# Varying an antibody Fv against SpoVG

The target is septation protein SpoVG from Heliobacteriaceae, possibly a single domain of it. The site combines an N-terminal strand, a loop aspartate, and a C-terminal helix and tail where glutamates lie among hydrophobic residues.

Target sequence: MTEVRFNQVNLHGAVKALVSVTIDDSFAVHEIKVIEGKNGLFIAMPSQVLPDGTYQDIVHPLTQETRDYISNILLEAFNSMVEEMNTMKRT

Starting Fv: VH: QVQLVQSGAEVKKPGASVKVSCKASGYTRISFDVNWMRQAPGQGLEWMGWISSAIDMEKYADKFQGRVTFTLDTSISTAYMELSRLRSDDTAVYYCARGKRFAGLYFDYWGQGTLVTVSS VL: DVVMTQSPLSLPVTLGQPASISCRSSQSLVDSSGNTYLHWYLQKPGQSPQLLIYKASNRASGVPDRFSGSGSGTDFTLKISRVEAEDVGVYYCMQSFQYPFTFGQGTKLEIK

Structure prediction before any mutation:
Amino acid sequence: MTEVRFNQVNLHGAVKALVSVTIDDSFAVHEIKVIEGKNGLFIAMPSQVLPDGTYQDIVHPLTQETRDYISNILLEAFNSMVEEMNTMKRT
Amino acid sequence: QVQLVQSGAEVKKPGASVKVSCKASGYTRISFDVNWMRQAPGQGLEWMGWISSAIDMEKYADKFQGRVTFTLDTSISTAYMELSRLRSDDTAVYYCARGKRFAGLYFDYWGQGTLVTVSS
Amino acid sequence: DVVMTQSPLSLPVTLGQPASISCRSSQSLVDSSGNTYLHWYLQKPGQSPQLLIYKASNRASGVPDRFSGSGSGTDFTLKISRVEAEDVGVYYCMQSFQYPFTFGQGTKLEIK
């Protein structure tokens, strides 16, 4: 991953932000979500609703190792962004 | 390994402008966000502000508001700081710096510094 | 603006002896979650600053464990358990609790 952007930040909602990721300066993934679940924040991949009402990721890591890597980086970046926004609020 | 490489030293007259560049090198950059500091000769460090592509925002210290502009060219991983209406007390080494993942509230990586000398 | 006051401003130390640097802020640097926005940098002669300690007590990557940070609220301390020759330089504390970010005046550590 070479670039991350946070869009539609809503720190009070369950969906905290939309995330756009650029991979190798050559490929972009949009609509990744930072979500607050019962066990804390997690990353949801872009998904679609199938005819049976279930969700299927349209972009996803192929291994658990890659999924954990991407999730850890995005959550670290998100938490850093939140700290900077809180600093702006205190000012 | 991330490295910040700044443009070379500049000599300017009062009233001029200077534009300092800061290029990120290294292959694992997550966001392109930069803080700017300066250090007058023999003096301490002074924060000037920051710019972020990740949230499309910039912040200037009030002291510099109206005289400084930060820009980014993400296609070449380069940040710019332009300071206008220069005066002799703007003589300083100017630094770009950032955190590991985001601009950050503390700075893991610093450029080598750019000396700007303002003299008549 | 948050005023950061360091003491001492000059610190001559014998090699192998401990050193201690104080930093005081004009207001608390702790947020409602308990995070502390006080950081320490070392600027070695002729070099850019380098991060030593972040959020009062966390060592940055690659920083030796002889460096430690402590403190609460408005009073902070950087300690070096045994000073080495490469520790020479100017130490700065910085707050990032609110804008503008502000630095202490610096403490010049020298070997006597």

All structures here are models, and the effects on binding are predicted from them rather than measured. Numbering is sequential along each chain, not by an antibody scheme. Binder residues are marked heavy or light; unmarked residues belong to the target.

At the start, the first two heavy-chain binding loops, CDR-H1 and CDR-H2, meet the strand. CDR-H2 also reaches the helix, CDR-H3 lies along it, and the light chain covers its end and the tail. Each trial modifies the running best, initially this design.

## Trial 1: heavy S53P

With heavy S53P, predicted affinity falls sharply. The CDR-H2 serine forms a backbone hydrogen bond with R5, whereas the variant cannot be placed reliably on the target. Proline restricts the backbone and may distort the loop.

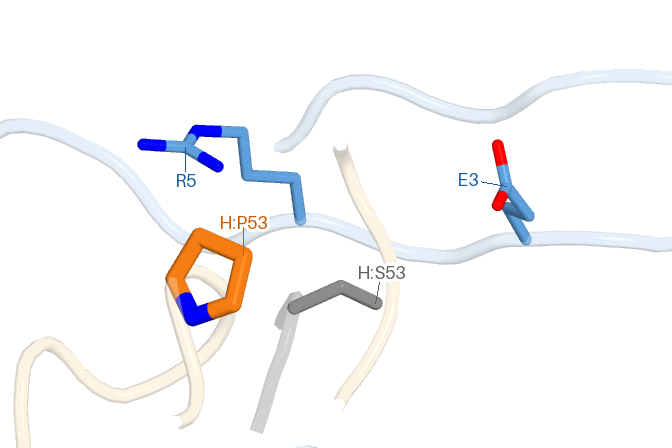
Heavy S53P near E3 and R5, with the old side chain gray, the new one orange and target residues blue. The close-ups each come from a single predicted structure, whose polar contacts are dashed; the text goes by what most predictions agree on, which may be fewer bonds.

## Trial 2: heavy A54L

Predicted affinity rises with heavy A54L, which joins the running best. The CDR-H2 alanine pairs its backbone with F6; in a shifted pose, leucine instead rests against E76 and A77, and heavy I55 also reaches A77. Better helix packing plausibly outweighs the losses, which include the bond from heavy S53 to R5 and the salt bridge from heavy R101 to E76.

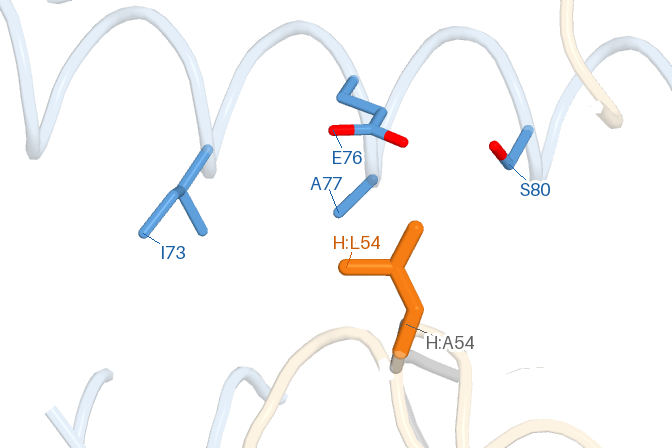
Heavy A54L with I73, E76, A77 and S80, the old binder overlaid on the new pose.

## Trial 3: light Y99Q

Light Y99Q leaves predicted affinity about the same and is not kept. The CDR-L3 tyrosine hydrogen-bonds to E84, makes a backbone bond with T91, and lies against E84, T87 and M88. Glutamine, in a shifted pose, retains the T87 and M88 packing and hydrogen-bonds to T87, which may compensate for the ring.

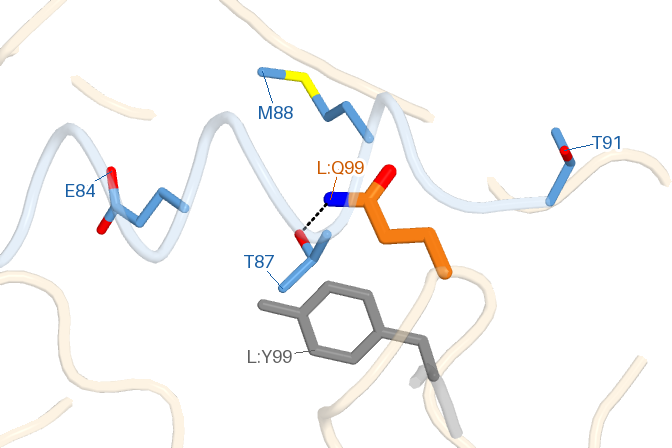
Light Y99Q beside E84, T87, M88 and T91.

## Trial 4: light Q98N

Predicted affinity is lower with light Q98N. Glutamine in CDR-L3 touches R90 and T91, but asparagine reaches only R90, and light Y37 loses its own R90 contact. One methylene shorter, the amide probably covers the tail less well.

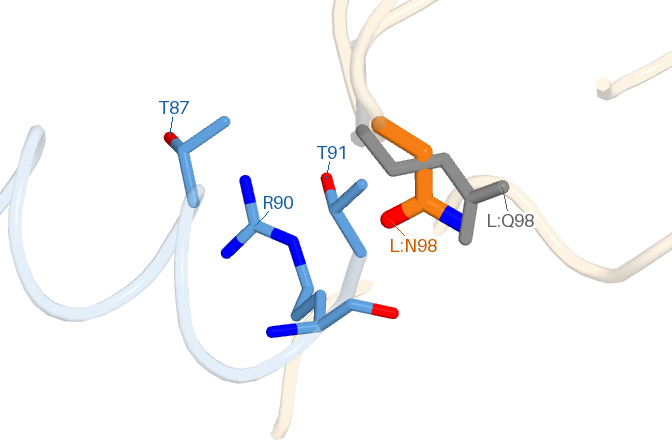
Light Q98N near T87, R90 and T91.

## Trial 5: heavy M57V, K59L, R101N and light Y99K

Combining heavy M57V, K59L and R101N with light Y99K leaves predicted affinity essentially unchanged, so the running best stands. Heavy 57 loses its packing on M81 and E84, heavy 101 leaves S80, and heavy 59 gives up a salt bridge to E84. The new lysine at light 99 bridges to that same glutamate, suggesting that one chain can supply a charge removed from the other.

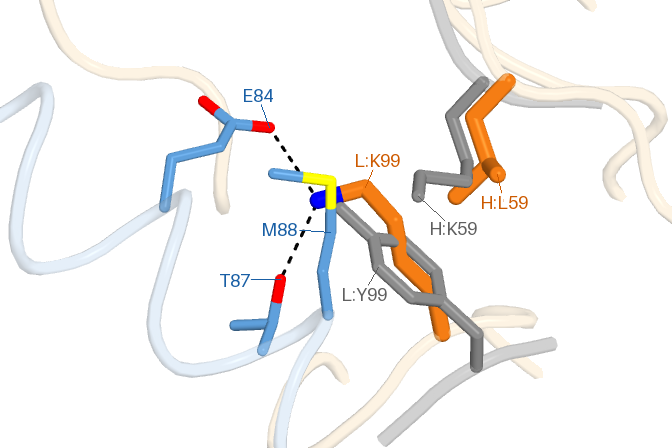
Light Y99K and heavy K59L with E84, T87 and M88, the old binder overlaid on the new pose.

## Trial 6: light D31Q

The modelled interface deteriorates greatly with light D31Q. The CDR-L1 aspartate only grazes R90, and glutamine only grazes N86 and R90, so local contacts explain little. The cost may come from removing a negative charge near R90, or from a pose shift that takes heavy L54 off E76 and A77, although trial 3 tolerates that loss.

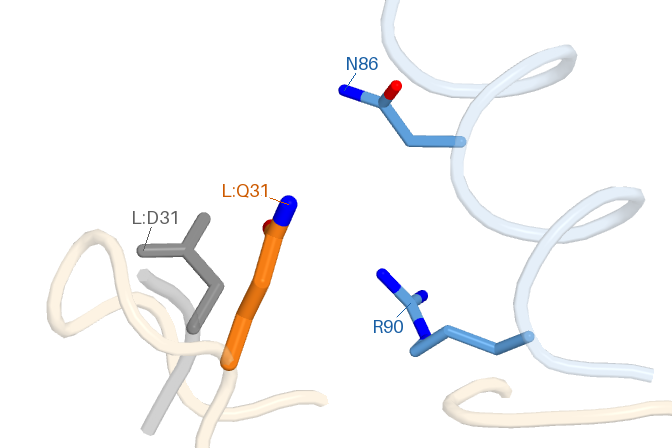
Light D31Q near N86 and R90.

## Trial 7: heavy I55E and light D31L, Y37A, S96P

Predicted affinity is far lower when heavy I55E accompanies light D31L, Y37A and S96P. No dependable pose emerges. Beforehand, heavy I55 covers A77, S80 and M81, light Y37 engages E83 and R90, and light D31 and S96 brush R90. Placing a charge on a largely nonpolar patch or deleting the tyrosine ring could each hurt, but the effects are inseparable here.

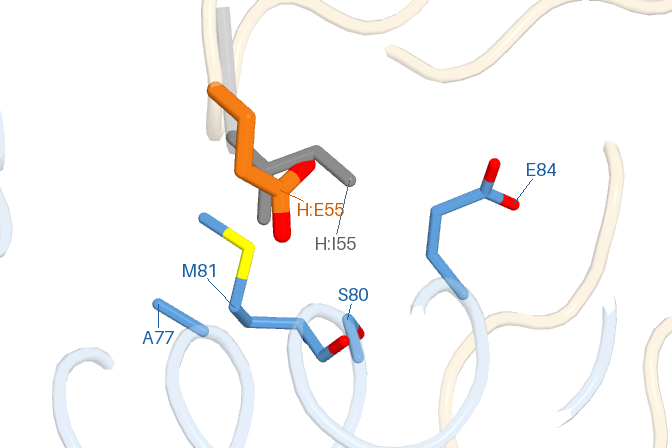
Heavy I55E with A77, S80, M81 and E84, the variant overlaid on the earlier pose.

## Trial 8: heavy I55Y

With heavy I55Y alone, predicted affinity falls steeply. Tyrosine keeps the isoleucine's contacts with S80 and M81 but misses A77, while its CDR-H2 neighbours heavy L54 and heavy M57 lose E76 and E84, respectively. The ring seems too bulky for the loop to sit snugly on the helix.

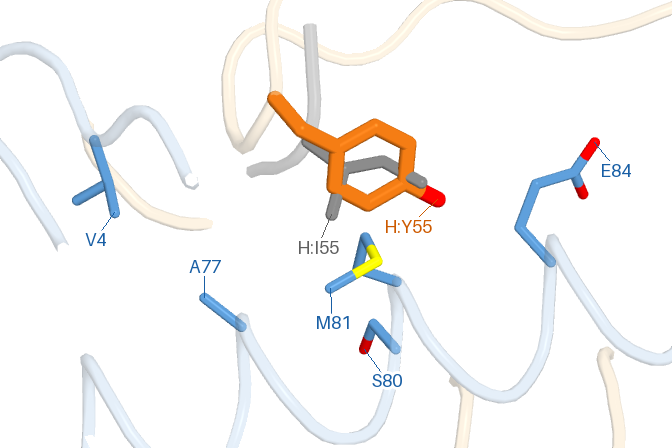
Heavy I55Y among V4, A77, S80, M81 and E84.

## Trial 9: heavy R29N, R101Y and light F97Y, Q98H

Under heavy R29N and R101Y with light F97Y and Q98H, the modelled interface deteriorates severely. The Fv adopts a different pose, with heavy 101 exchanging S80 for V4, F6 and A77. Light 97 still holds R90, but heavy 29 loses its D25 salt bridge and light 98 leaves the tail. The new aromatic packing apparently cannot offset the disruption.

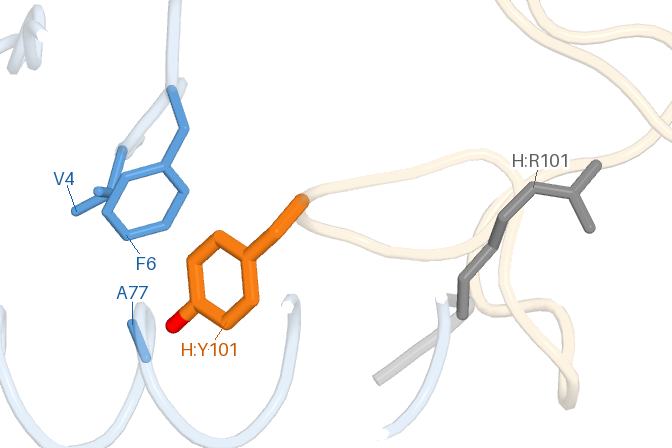
Heavy R101Y with V4, F6 and A77, the old binder overlaid on the new pose.

## Trial 10: heavy R29Y

Predicted affinity falls with heavy R29Y. The CDR-H1 arginine pairs with D25, whereas tyrosine finds no lasting partner. Because the change stands alone, it suggests that this salt bridge contributes.

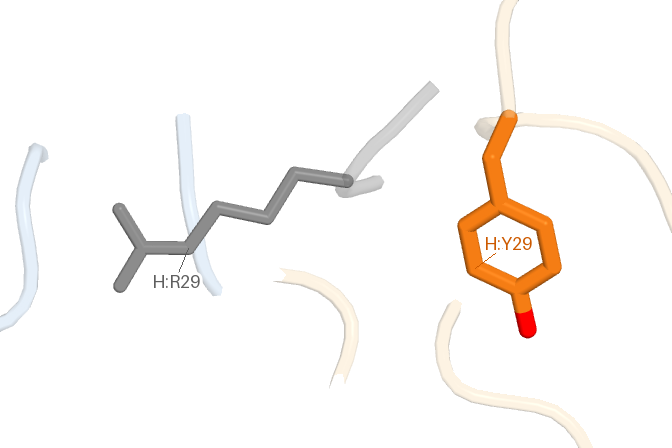
Heavy R29Y, the old binder overlaid on the new pose, with no target residue near enough to draw.

## Trial 11: light Y37D

Light Y37D makes predicted affinity much lower. The CDR-L1 tyrosine hydrogen-bonds to E83 and lies against E83 and R90; the variant has no trustworthy pose. Aspartate probably both removes that packing and brings a repelling charge toward E83.

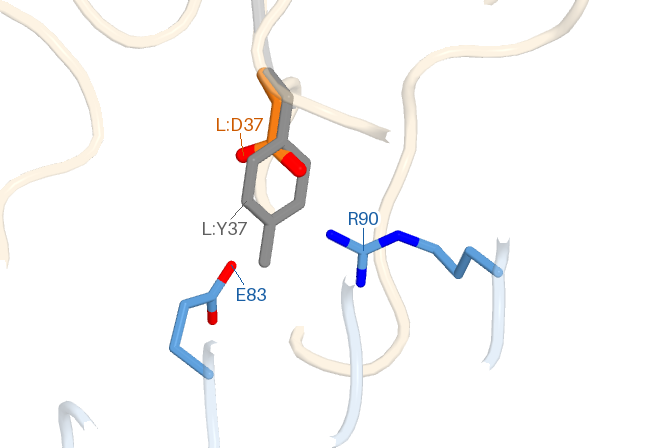
Light Y37D with E83 and R90, the variant overlaid on the earlier pose.

## Trial 12: heavy R29Y, L54A, I55F, R101K

Predicted affinity falls sharply with heavy R29Y, L54A, I55F and R101K. As the pose shifts, tyrosine trades the D25 bridge for I73, and alanine loses the leucine's hold on E76 and A77. Phenylalanine moves along the helix to M81, E84, M85 and M88, while lysine bridges to E76. Reversing a favorable change and repeating an unfavorable one may outweigh these new contacts.

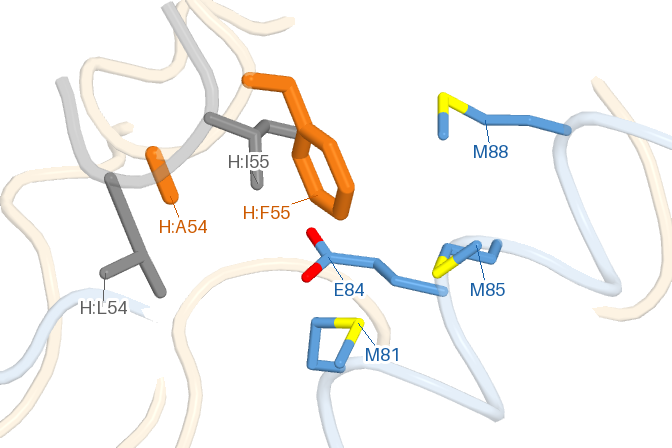
Heavy I55F and L54A with target M81, E84, M85 and M88, the old binder overlaid on the new pose.

## Trial 13: heavy R29Q, W50E and light Y37Q, Y99W

With heavy R29Q and W50E plus light Y37Q and Y99W, predicted affinity is far lower. The variant's placement is too uncertain to assign contacts. The replaced residues engage D25 and the stretch from E83 to T91. Among several possible causes, heavy W50E puts an acid where tryptophan rests against the acidic E84.

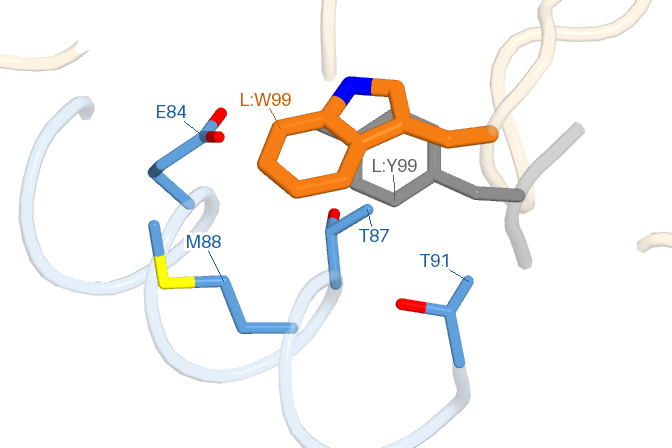
Light Y99W beside E84, T87, M88 and T91.

## Trial 14: heavy I30T, M57D, L105F and light Y99M

The modelled interface deteriorates greatly with heavy I30T, M57D and L105F and light Y99M. Heavy I30 spans M1 through V4 and reaches I73, but threonine, in a shifted pose, holds only T2. Heavy 57 leaves M81 and E84, heavy 105 moves from E83 to E84 and T87, and light 99 keeps only M88. Reduced nonpolar packing is a plausible cause, though no single change is isolated.

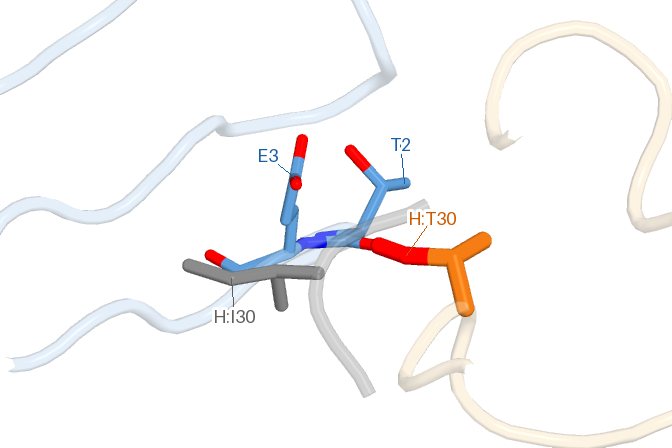
Heavy I30T with T2 and E3, the old binder overlaid on the new pose.

## Trial 15: heavy I30T, R101Y, F102Y and light S96G

Heavy I30T, R101Y and F102Y together with light S96G make predicted affinity much lower. The original residues touch, respectively, the N-terminal segment and I73, S80, E76 and N79, and the edge of R90. Without a reliable new pose, contacts cannot explain the result. Heavy I30T again appears in a poor combination, but the evidence against it is circumstantial.

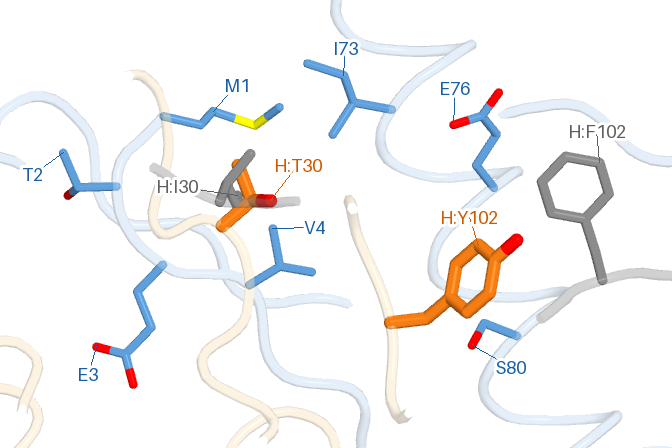
Heavy I30T and F102Y with target M1 through V4, I73, E76 and S80.

## Trial 16: heavy F102L

Predicted affinity holds about level with heavy F102L, which is not kept. The CDR-H3 phenylalanine touches E76 and N79, while leucine makes no persistent contact. E83 loses light Y37 and heavy L105 but gains a backbone hydrogen bond from heavy G104, and light F101 reaches T87. These exchanges may roughly cancel.

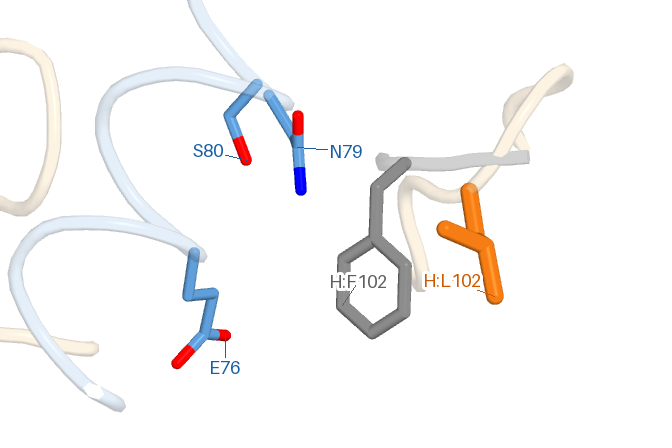
Heavy F102L near E76, N79 and S80.

## Trial 17: heavy D56N, D108H and light S33D, Y99P

With heavy D56N and D108H plus light S33D and Y99P, the modelled interface improves, and all four enter the running best. Heavy D56 sits near the like-charged E3, so neutral asparagine, which just brushes R5, may relieve repulsion. Proline at light 99 keeps only the M88 contact, and neither heavy 108 nor light 33 steadily touches the target before or after. The pose shifts, bringing heavy L54 from the helix to V4 and heavy W50 onto M88. The gain belongs to the group.

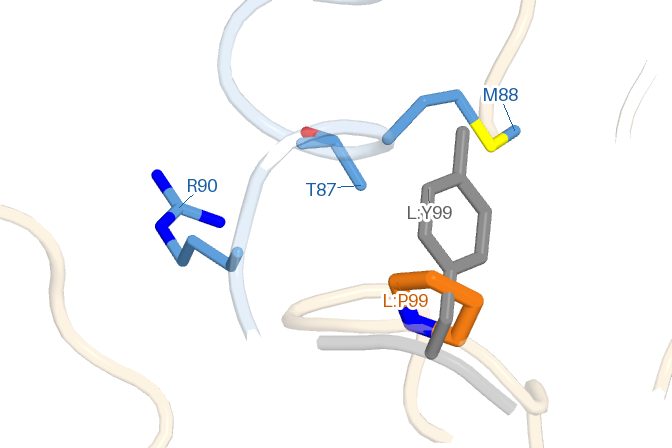
Light Y99P with T87, M88 and R90, the old binder overlaid on the new pose.

## The design with heavy A54L, D56N, D108H and light S33D, Y99P

The best design overall combines trials 2 and 17. Its predicted affinity is far higher than the start's, with moderate confidence in the modelled interface.

Final Fv: VH: QVQLVQSGAEVKKPGASVKVSCKASGYTRISFDVNWMRQAPGQGLEWMGWISSLINMEKYADKFQGRVTFTLDTSISTAYMELSRLRSDDTAVYYCARGKRFAGLYFHYWGQGTLVTVSS VL: DVVMTQSPLSLPVTLGQPASISCRSSQSLVDSDGNTYLHWYLQKPGQSPQLLIYKASNRASGVPDRFSGSGSGTDFTLKISRVEAEDVGVYYCMQSFQPPFTFGQGTKLEIK

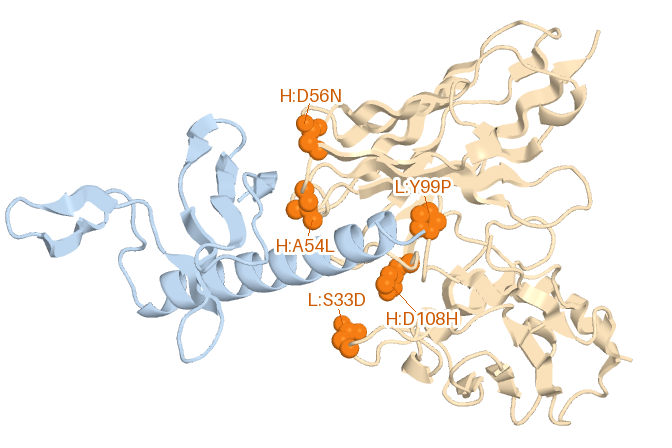
The whole final complex, with the target pale blue, the binder pale orange and side chains that differ from the start as orange spheres.

## What this target wants from a binder

The predictions favor hydrophobic packing across strand and helix. In the final model, heavy I30 meets V4, heavy L54 meets V4 and F6, and heavy I55 meets M81 and M85. Heavy W50, F102 and L105 cover more of the helix. Single changes support leucine over alanine at heavy 54 and isoleucine over tyrosine at heavy 55, while heavy 102 also accepts leucine.

Around that core, they favor complementary polar groups: heavy R29 opposite D25, light Y37 at E83, and light D31 and Q98 at R90. Heavy R101 and light K55 bridge to E76 and E83, respectively, though neither is tested alone. Light 99 is more permissive, taking glutamine alone and lysine or proline in combinations, each still touching M88.

The models argue against proline at heavy 53, a bulky ring at heavy 55, a shorter amide at light 98, and removing the charges at heavy 29 or light 31. They also generally disfavor new acids facing this glutamate-rich site, most directly at light 37, although the final design tolerates heavy D33 near E84.